Mutating an antibody Fv against a cupin domain protein

The starting design is an antibody Fv that sits against the beta strands and adjoining loops of a cupin domain-containing protein from Bacillota. Every structure and outcome here comes from computer prediction, not from an assay.

Target sequence: MYGKGRAFTHCTLQPGCSIGFHLHENESETYYIYSGTGEFNDNGVISTVSAGDVTFTGAGEGHGLKNIGSEPLEFIALILYK

Starting design: VH: QVQLVQSGAEVKKPGSSVKVSCKASGGTFINVAVSWVRQAPGQGLEWMGWIMTIYGTTNYAQKFQGRVIITADESSNTAYMELNSLKSEDTAVYYCAKSPSPIFRLNGPPRYRFPHIWGQGTMVTVSS VL: DIVLTQTPLSLPVSLGDQASISCRSSQSLLDSKGDNELHWYLQKPGQSPKLLIYKGSKRLSGVPDRFSGSGSGTDFTLKISRVEAEDLGVYFCSQTVNDRSVTFGAGTKLELK

This is the structural model for those sequences.
Amino acid sequence: MYGKGRAFTHCTLQPGCSIGFHLHENESETYYIYSGTGEFNDNGVISTVSAGDVTFTGAGEGHGLKNIGSEPLEFIALILYK
Amino acid sequence: QVQLVQSGAEVKKPGSSVKVSCKASGGTFINVAVSWVRQAPGQGLEWMGWIMTIYGTTNYAQKFQGRVIITADESSNTAYMELNSLKSEDTAVYYCAKSPSPIFRLNGPPRYRFPHIWGQGTMVTVSS
Amino acid sequence: DIVLTQTPLSLPVSLGDQASISCRSSQSLLDSKGDNELHWYLQKPGQSPKLLIYKGSKRLSGVPDRFSGSGSGTDFTLKISRVEAEDLGVYFCSQTVNDRSVTFGAGTKLELK
Repeated sequence: MYGKGRAFTHCTLQPGCSIGFHLHENESETYYIYSGTGEFNDNGVISTVSAGDVTFTGAGEGHGLKNIGSEPLEFIALILYK
Repeated sequence: QVQLVQSGAEVKKPGSSVKVSCKASGGTFINVAVSWVRQAPGQGLEWMGWIMTIYGTTNYAQKFQGRVIITADESSNTAYMELNSLKSEDTAVYYCAKSPSPIFRLNGPPRYRFPHIWGQGTMVTVSS
Repeated sequence: DIVLTQTPLSLPVSLGDQASISCRSSQSLLDSKGDNELHWYLQKPGQSPKLLIYKGSKRLSGVPDRFSGSGSGTDFTLKISRVEAEDLGVYFCSQTVNDRSVTFGAGTKLELK
């Protein structure tokens, strides 16, 4: 990542699994949803996400993601430094 | 966590202009709608306009068209509202508010434009 | 412009009462994705507005479950199942269905009898 980021990874959440709400300090995180259905928490505002959706969480902000579907939730996570 | 911190109270003469700043602390103005809403003493909330920071595009309420300029500076994480040709009826508390970050799909407009996080407000008094 | 009409404008209550506030829109607030673009805010004296309910019925994380929003299209209701002292203030509905205007209702003052 040339010191510009720390992650560009394919991630999987099994049904009912989640990434709990958390803050990002001095970094941003982007999720590109590849398949499945998730519940995205953006600083307390909840949205449903599915294939083709892209989320962005800026430095100092928080987010979470939960698989609310019956299939694996597949996504790409990109973390870039501020 | 996220706070919007606005510039201090101002006293202005009729015919002058005011520019209020709104800085995001512990958060960001990237990819959001930043709204400006005012409240005259004892009155309700009046939307003035917003800026979509990803494109720099603005929409102004018809009442303020031609008198208001809303801008944002991503490098300083600060939004601005300038109101020109002030009148006594412009005496109000001026709030900034940011939307949630949108869920993007190809070429789709942001769906999350509603005010979520609000600044503390800036009192602007217009008097002779 | 879309007009939001709130009723009542003043709602006197006793603590522990159920409260119900109506917001009626001159046009449908249902967007092309099937979401109702109607939101509820509480403003306590001397404070900025706080978001309670977004998109008709969705409660912001951290808002007590005694608050609920309902309705669709043009008719919306905010209910408080058991009013507490911290719930007193002015409630505003707001719409964001299009790009050209955002409007607020006139407000409903929830106050003690």

Binder residues carry H: for the heavy chain or L: for the light chain, and target residues have no prefix. Numbering is sequential along each chain.

CDR-H3 runs across the strands, with backbone hydrogen bonds from H:Ser101 to Asp42 and from H:Phe104 to Val54. H:Ile103 rests among Phe40, Ser47, Val49 and Asp53, while H:Lys98 and H:Arg105 form salt bridges with Glu61 and Asp53, respectively. CDR-H1 lies over Phe56, Gly58 and Glu61. Both chains gather around Val45, and CDR-L2 also meets Gly44. Each mutant is made from the best design so far, called the incumbent, and compared with it.

1. What does H:G27N do in CDR-H1? It is predicted to be harmless, with no clear benefit. The glycine only grazes Ala59 and Glu61, whereas the asparagine lies against Ala59 and Lys82 and forms a backbone-to-backbone hydrogen bond with Ala59. Next door, however, H:Thr28 loses its contact with Gly58 and its backbone hydrogen bond to Glu61. The gains and losses may cancel, and the starting design remains the incumbent.

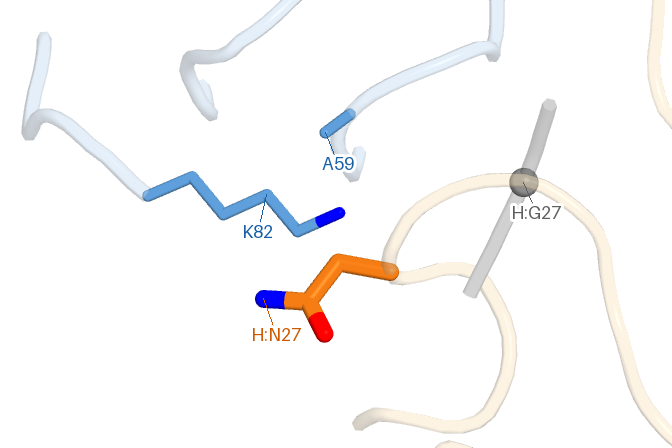
H:G27N near Ala59 and Lys82, with the old binder laid onto the new pose, the old residue in gray, the new one in orange and target residues in blue. Throughout, dashed lines are the polar contacts of just the one model drawn; the text follows the consensus of the predictions, so the two can differ.

2. How does H:R105I in CDR-H3 fare? Computed binding goes down. The arginine lies against Asp53 and pairs with its negative charge, which a short, nonpolar isoleucine cannot do. Losing that salt bridge is the likely cause, although the mutant cannot be placed on the target reliably enough to read its contacts. The arginine stays.

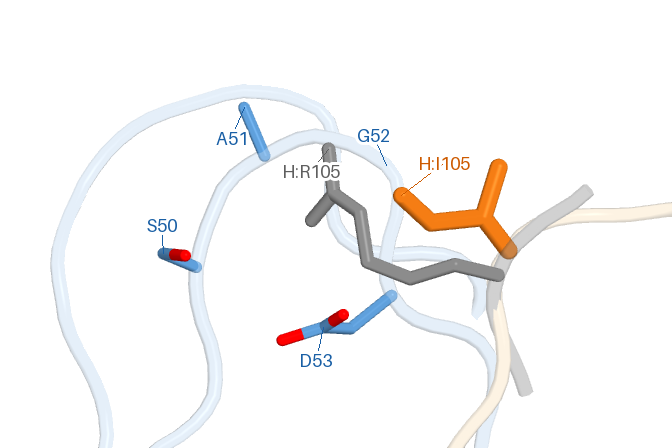
H:R105I beside target residues Ser50, Ala51, Gly52 and Asp53.

3. What follows from H:G26Y + H:V32H, both in CDR-H1? The pair is predicted to be helpful. Where the glycine only skims Ala59, Gly60 and Glu61, the tyrosine reaches Glu25, resting against it and forming a hydrogen bond. H:His32 brushes Glu61, whereas the valine has no lasting contact. Elsewhere, H:Phe104 settles against Val54, and H:Arg113 replaces H:Tyr112 as the hydrogen-bond partner of Ser47. Polar side chains plausibly suit this acidic patch, but neither mutation can take the credit alone. This mutant becomes the incumbent.

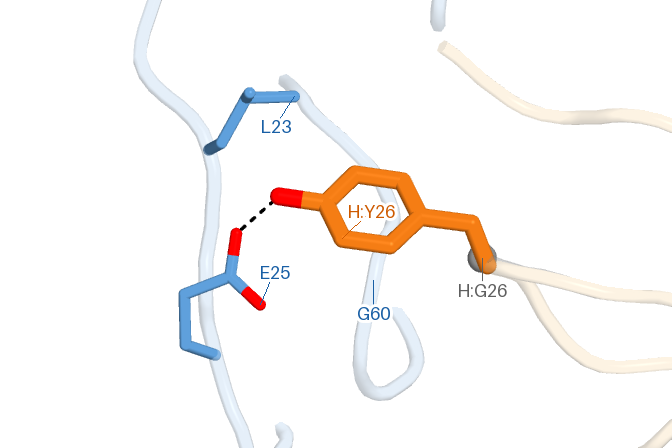
H:G26Y with target residues Leu23, Glu25 and Gly60.

4. Does L:K58N in CDR-L2 make a difference? Computed binding stays about level. The lysine makes only glancing contact with Ile46, and the shorter, neutral asparagine makes none that persists. The lysine's length and charge therefore seem to contribute little, and the incumbent is unchanged.

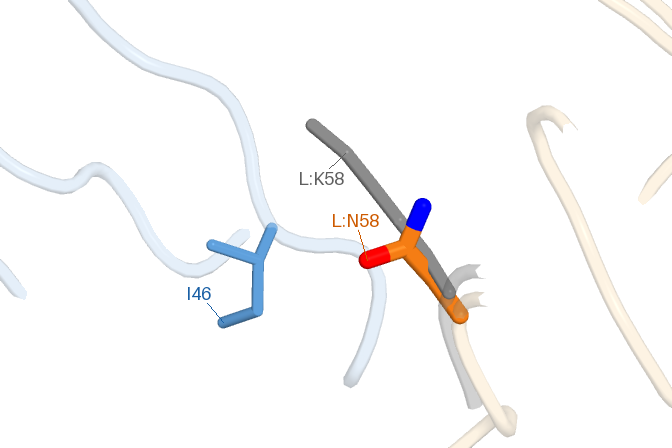
L:K58N near target residue Ile46.

5. What is the effect of H:I54V + H:Y55D in CDR-H2? The combination is predicted to be harmless. Neither position has a steady hold on the target before or after, but contacts shift in CDR-H3. H:Arg111 gains a salt bridge with Asp53 and a hydrogen bond to the Thr48 backbone, and H:Ser101 presses against Asp42. Meanwhile, H:Ile103 and H:Arg113 lose their contacts with Ser47, and H:Phe104 no longer rests on Val54. The exchange brings no clear gain, and the pair is not kept.

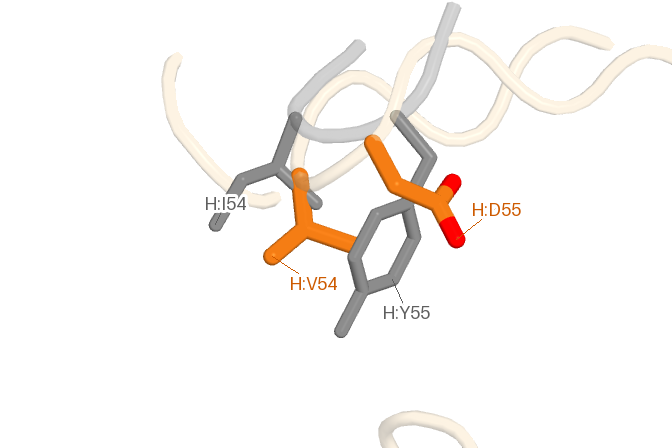
H:I54V + H:Y55D, with no target residue close enough to draw.

6. What happens with H:S101G + H:I103M in CDR-H3? Computed binding goes down sharply. In the incumbent, the serine hydrogen-bonds to Asp42 through its backbone and also bonds to the backbone of Phe56, while the isoleucine fits against Ser47, Val49 and Asp53. The mutant has no dependable modelled position on the target. Glycine may loosen the loop, and flexible methionine may fit less well than branched isoleucine, but their effects cannot be separated. Both are dropped.

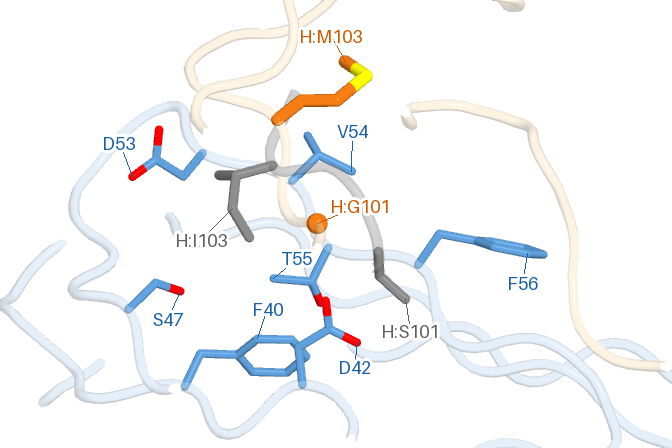
H:S101G + H:I103M among target residues including Asp42, Ser47, Asp53 and Phe56.

7. How does the design respond to H:P100R + L:K58Y, in CDR-H3 and CDR-L2? This mutant is predicted to be very harmful, and how it would sit is uncertain. The proline lies against Val45, while the lysine just reaches Ile46. Replacing a compact, rigid ring with a long, charged side chain could spoil both the nonpolar contact and the shape of the loop. Mutant 4 suggests that the lysine is dispensable, but a bulky tyrosine there could do harm of its own. The incumbent stands.

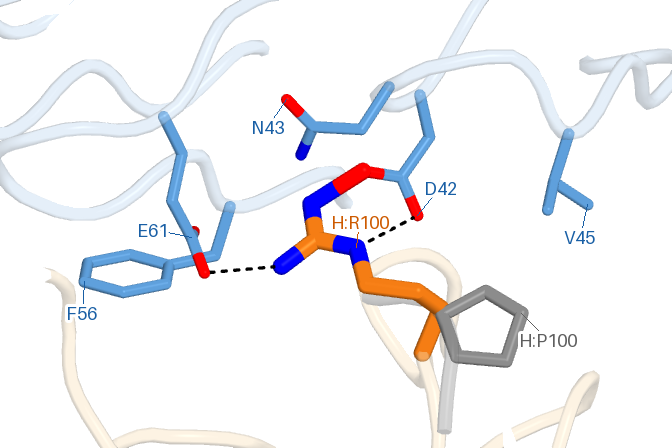
H:P100R with target residues Asp42, Asn43, Val45, Phe56 and Glu61.

8. What comes of H:H32N + H:R105W + L:L60R, spread over CDR-H1, CDR-H3 and CDR-L2? Computed binding falls a long way. In the incumbent, the histidine brushes Glu61, the arginine forms its salt bridge with Asp53, and the leucine covers Gly44 and Val45. The new arrangement is too uncertain to describe. Losing the salt bridge probably costs something, as in mutant 2, and a charge beside Val45 may add to the cost. None of the three is carried forward.

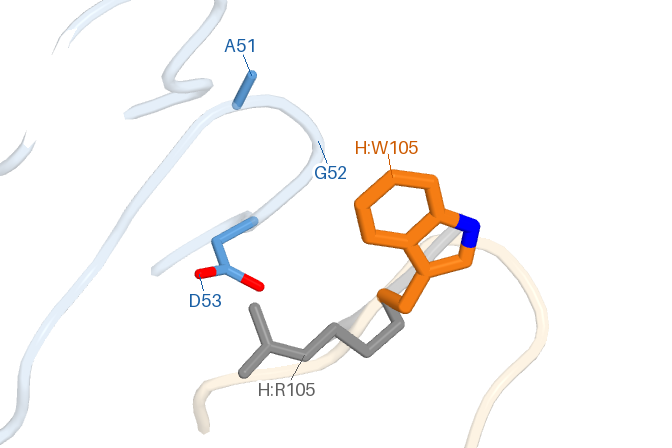
H:R105W beside target residues Ala51, Gly52 and Asp53.

9. What does H:I54V do on its own? Computed binding is essentially unchanged. Neither isoleucine nor the slightly smaller valine engages the target from this CDR-H2 position. H:Arg105 picks up a hydrogen bond to the backbone of Ala51, without evident benefit, and the incumbent keeps its isoleucine.

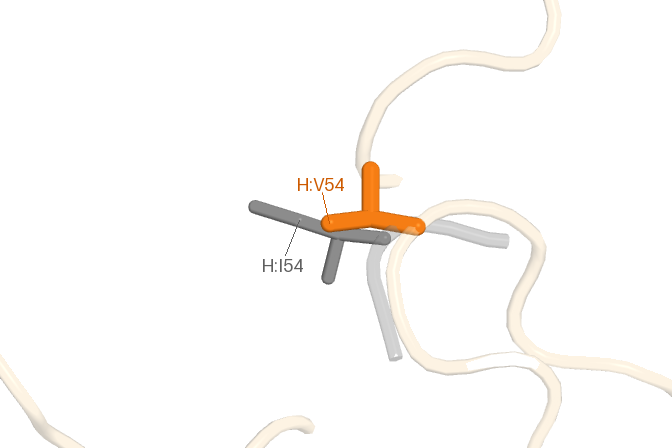
H:I54V, with no target residue within drawing distance.

10. Where does H:T28W + H:S101Q + H:F104L, in CDR-H1 and CDR-H3, lead? The trio is predicted to be harmful. The threonine sits against Gly58 and Glu61 with a backbone hydrogen bond to Glu61, whereas the much larger tryptophan only skims that patch. The glutamine preserves the serine's hydrogen bonds and adds close contact with Asp42 and Phe56. The leucine keeps the backbone bond to Val54 but loses the phenylalanine's packing there, and H:Arg105 gains a bond to the Ala51 backbone. The weakened CDR-H1 contact is a plausible cause, though it is not tested alone. The mutant is set aside.

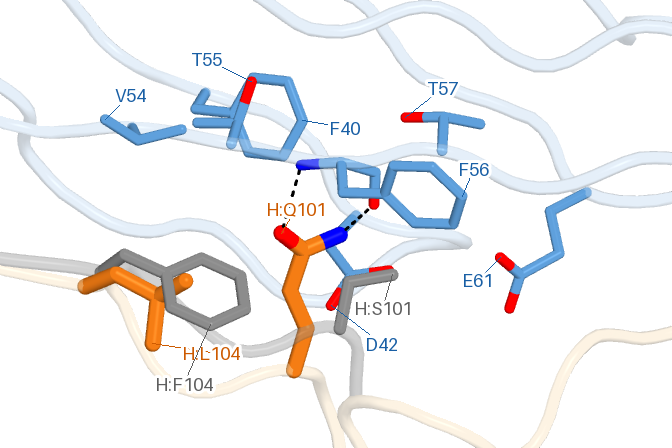
H:S101Q + H:F104L near target residues including Asp42, Val54 and Phe56.

11. What about H:S101K + H:I103L in CDR-H3? Computed binding drops steeply, and no reliable placement emerges. Lysine puts a long, charged side chain where the small serine bonds with Asp42 and Phe56. Leucine is as nonpolar as isoleucine but branches at a different carbon, which may alter the fit against Ser47, Val49 and Asp53. As in mutant 6, either mutation or both could be responsible, and neither is kept.

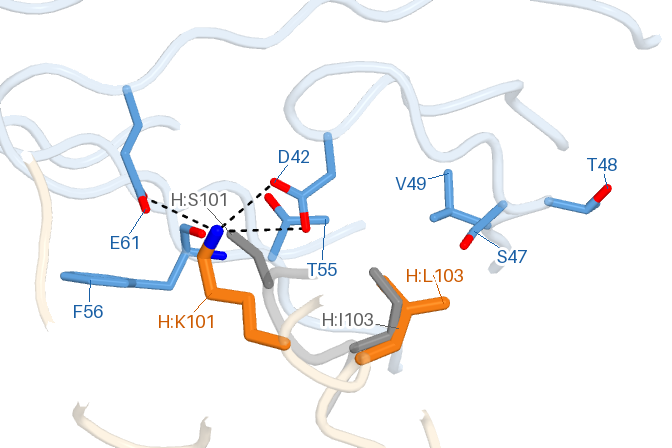
H:S101K + H:I103L among target residues including Asp42, Ser47, Val49 and Phe56.

12. How does H:Y55D + H:L106R + L:V97Y, in CDR-H2, CDR-H3 and CDR-L3, turn out? Computed binding goes up. H:Leu106 rests on Gly52, the arginine touches it more lightly, and the other two positions have no stable target contact in either form. These contacts do not explain the gain. H:Y55D makes little difference as part of mutant 5, which hints at the other two mutations without settling the matter. All three enter the new incumbent.

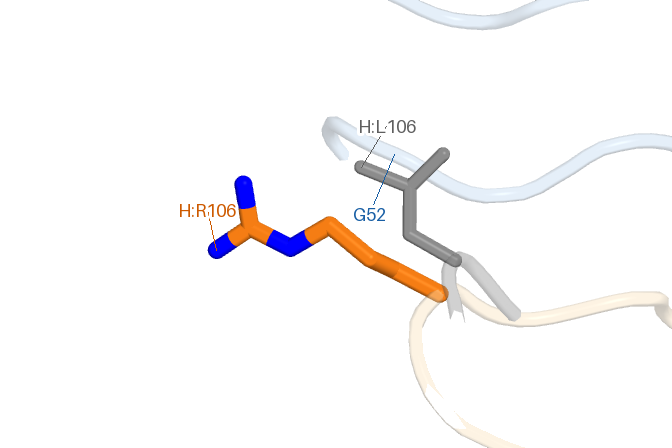
H:L106R next to target residue Gly52.

13. What does H:F104L in CDR-H3 do by itself? It is predicted to be harmless. The leucine gives up the ring's packing against Val54 but retains the backbone-to-backbone hydrogen bond, which needs no aromatic side chain. This suggests that the loss in mutant 10 involves its other mutations, although the incumbent has changed since then. The phenylalanine is retained.

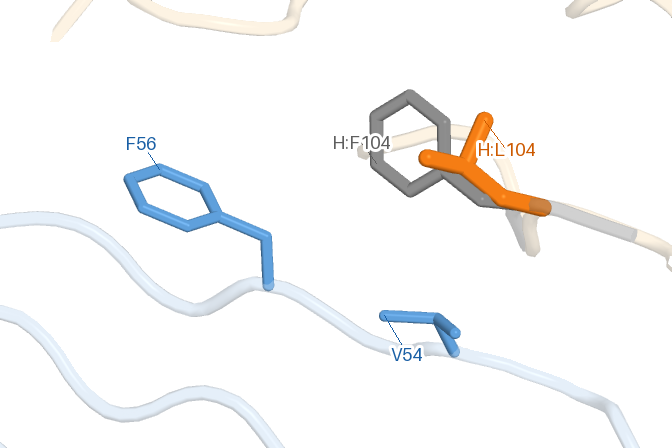
H:F104L with target residues Val54 and Phe56.

14. Does H:G108E in CDR-H3 change anything? The mutation is predicted to be helpful. Neither the glycine nor the glutamate keeps in contact with the target, so the gain belongs to this mutation but has no direct explanation at the interface. Glutamate might restrict the loop's flexibility or offset the charge of its several arginines. The mutant takes over as incumbent.

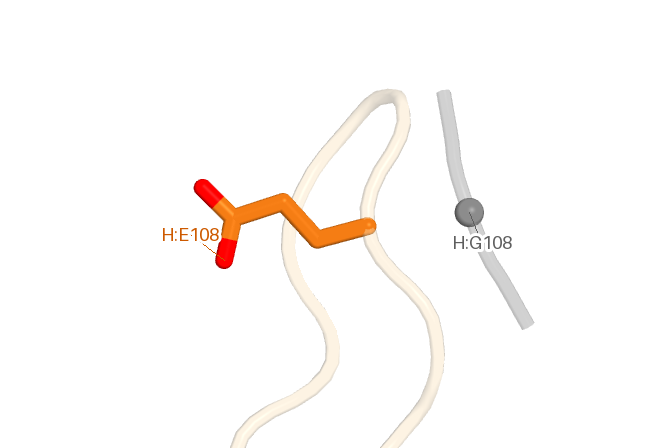
H:G108E, with no target residue near enough to show.

15. What results from L:E37Q + L:N98D, in CDR-L1 and CDR-L3? Computed binding rises. One mutation removes a negative charge and the other adds one, at positions that lack steady target contact before and after. The framework residue L:Tyr54 now lies against Ile46, so the benefit may come from a small adjustment in how the light chain sits. Their separate contributions are unknown, and both join the incumbent.

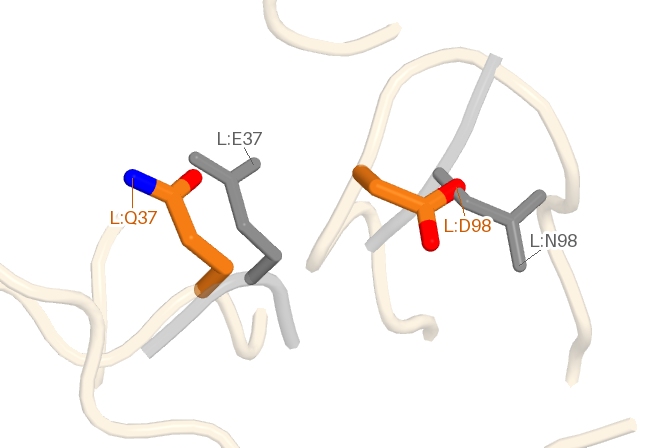
L:E37Q + L:N98D, with no target residue close enough to appear.

16. How does H:I103Y in CDR-H3 fare? It is predicted to be very harmful. The tyrosine keeps contact with Ser47 and Val49, adds Phe40 and Thr55, and hydrogen-bonds to Ser47, but it loses the isoleucine's contact with Asp53. Elsewhere, H:Val2 meets Glu61, H:Ser101 bonds to the Phe56 backbone, and H:Arg105 trades its bond to the Thr48 backbone for one to that of Ala51. H:Thr28 loses its packing against Glu61, as does H:Phe104 against Val54. The large ring may gain its own contacts at the expense of the surrounding fit. The isoleucine stays.

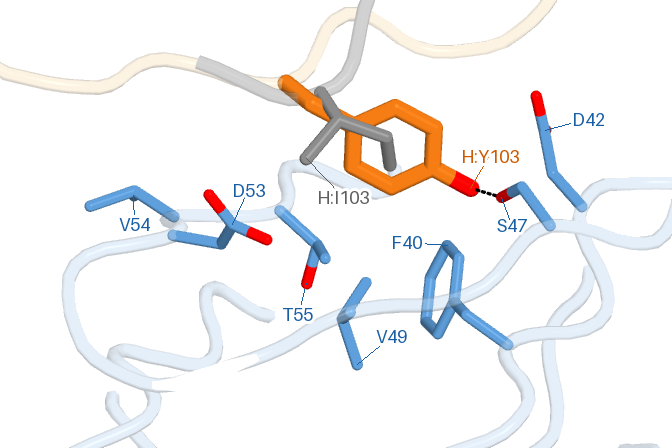
H:I103Y among target residues including Phe40, Ser47, Val49, Asp53 and Thr55.

The best design overall is mutant 15, which carries H:G26Y + H:V32H + H:Y55D + H:L106R + H:G108E + L:E37Q + L:V97Y + L:N98D. Its predicted binding is far better than that of the starting design, and its interface is modelled with moderate confidence.

Final design: VH: QVQLVQSGAEVKKPGSSVKVSCKASYGTFINHAVSWVRQAPGQGLEWMGWIMTIDGTTNYAQKFQGRVIITADESSNTAYMELNSLKSEDTAVYYCAKSPSPIFRRNEPPRYRFPHIWGQGTMVTVSS VL: DIVLTQTPLSLPVSLGDQASISCRSSQSLLDSKGDNQLHWYLQKPGQSPKLLIYKGSKRLSGVPDRFSGSGSGTDFTLKISRVEAEDLGVYFCSQTYDDRSVTFGAGTKLELK

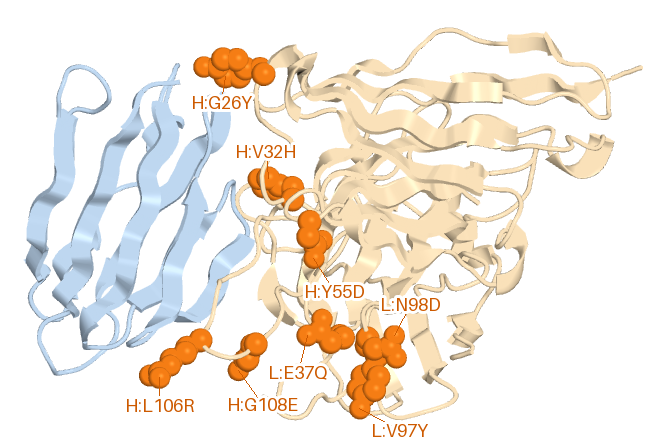
The whole final complex, with the target in pale blue, the binder in pale orange and the side chains that differ from the start as orange spheres.

The predictions favor keeping the central contacts and varying their surroundings. None of the retained mutations is among the main contacts of the final interface, including H:Tyr26, which reaches Glu25 when first introduced. Most arrive in groups, so they are best treated as favorable combinations.

At the center, the favored binder lays CDR-H3 along the target's strands, with backbone hydrogen bonds from H:Ser101 to Asp42 and from H:Phe104 to Val54, where leucine serves about equally well. It offers a compact, branched nonpolar side chain at H:Ile103 and positive charges at H:Arg105 and H:Lys98 for Asp53 and Glu61. H:Pro100, H:Phe114, H:His116, L:Tyr54 and L:Leu60 enclose Val45 with rings and nonpolar surfaces. L:Ser61 bonds to the Gly44 backbone, H:Arg113 bonds to Ser47, H:Ile30 and H:Asn31 cover Phe56, and the small H:Thr28 fits against Gly58 and Glu61. Many of these are never mutated, so their roles rest on the modelled contacts alone.

The predictions argue most directly against tyrosine in place of H:Ile103 and against a nonpolar replacement for H:Arg105. With less certainty about the individual causes, they also disfavor changing H:Ser101 and H:Ile103 together, placing arginine beside Val45, and putting a bulky ring at H:Thr28.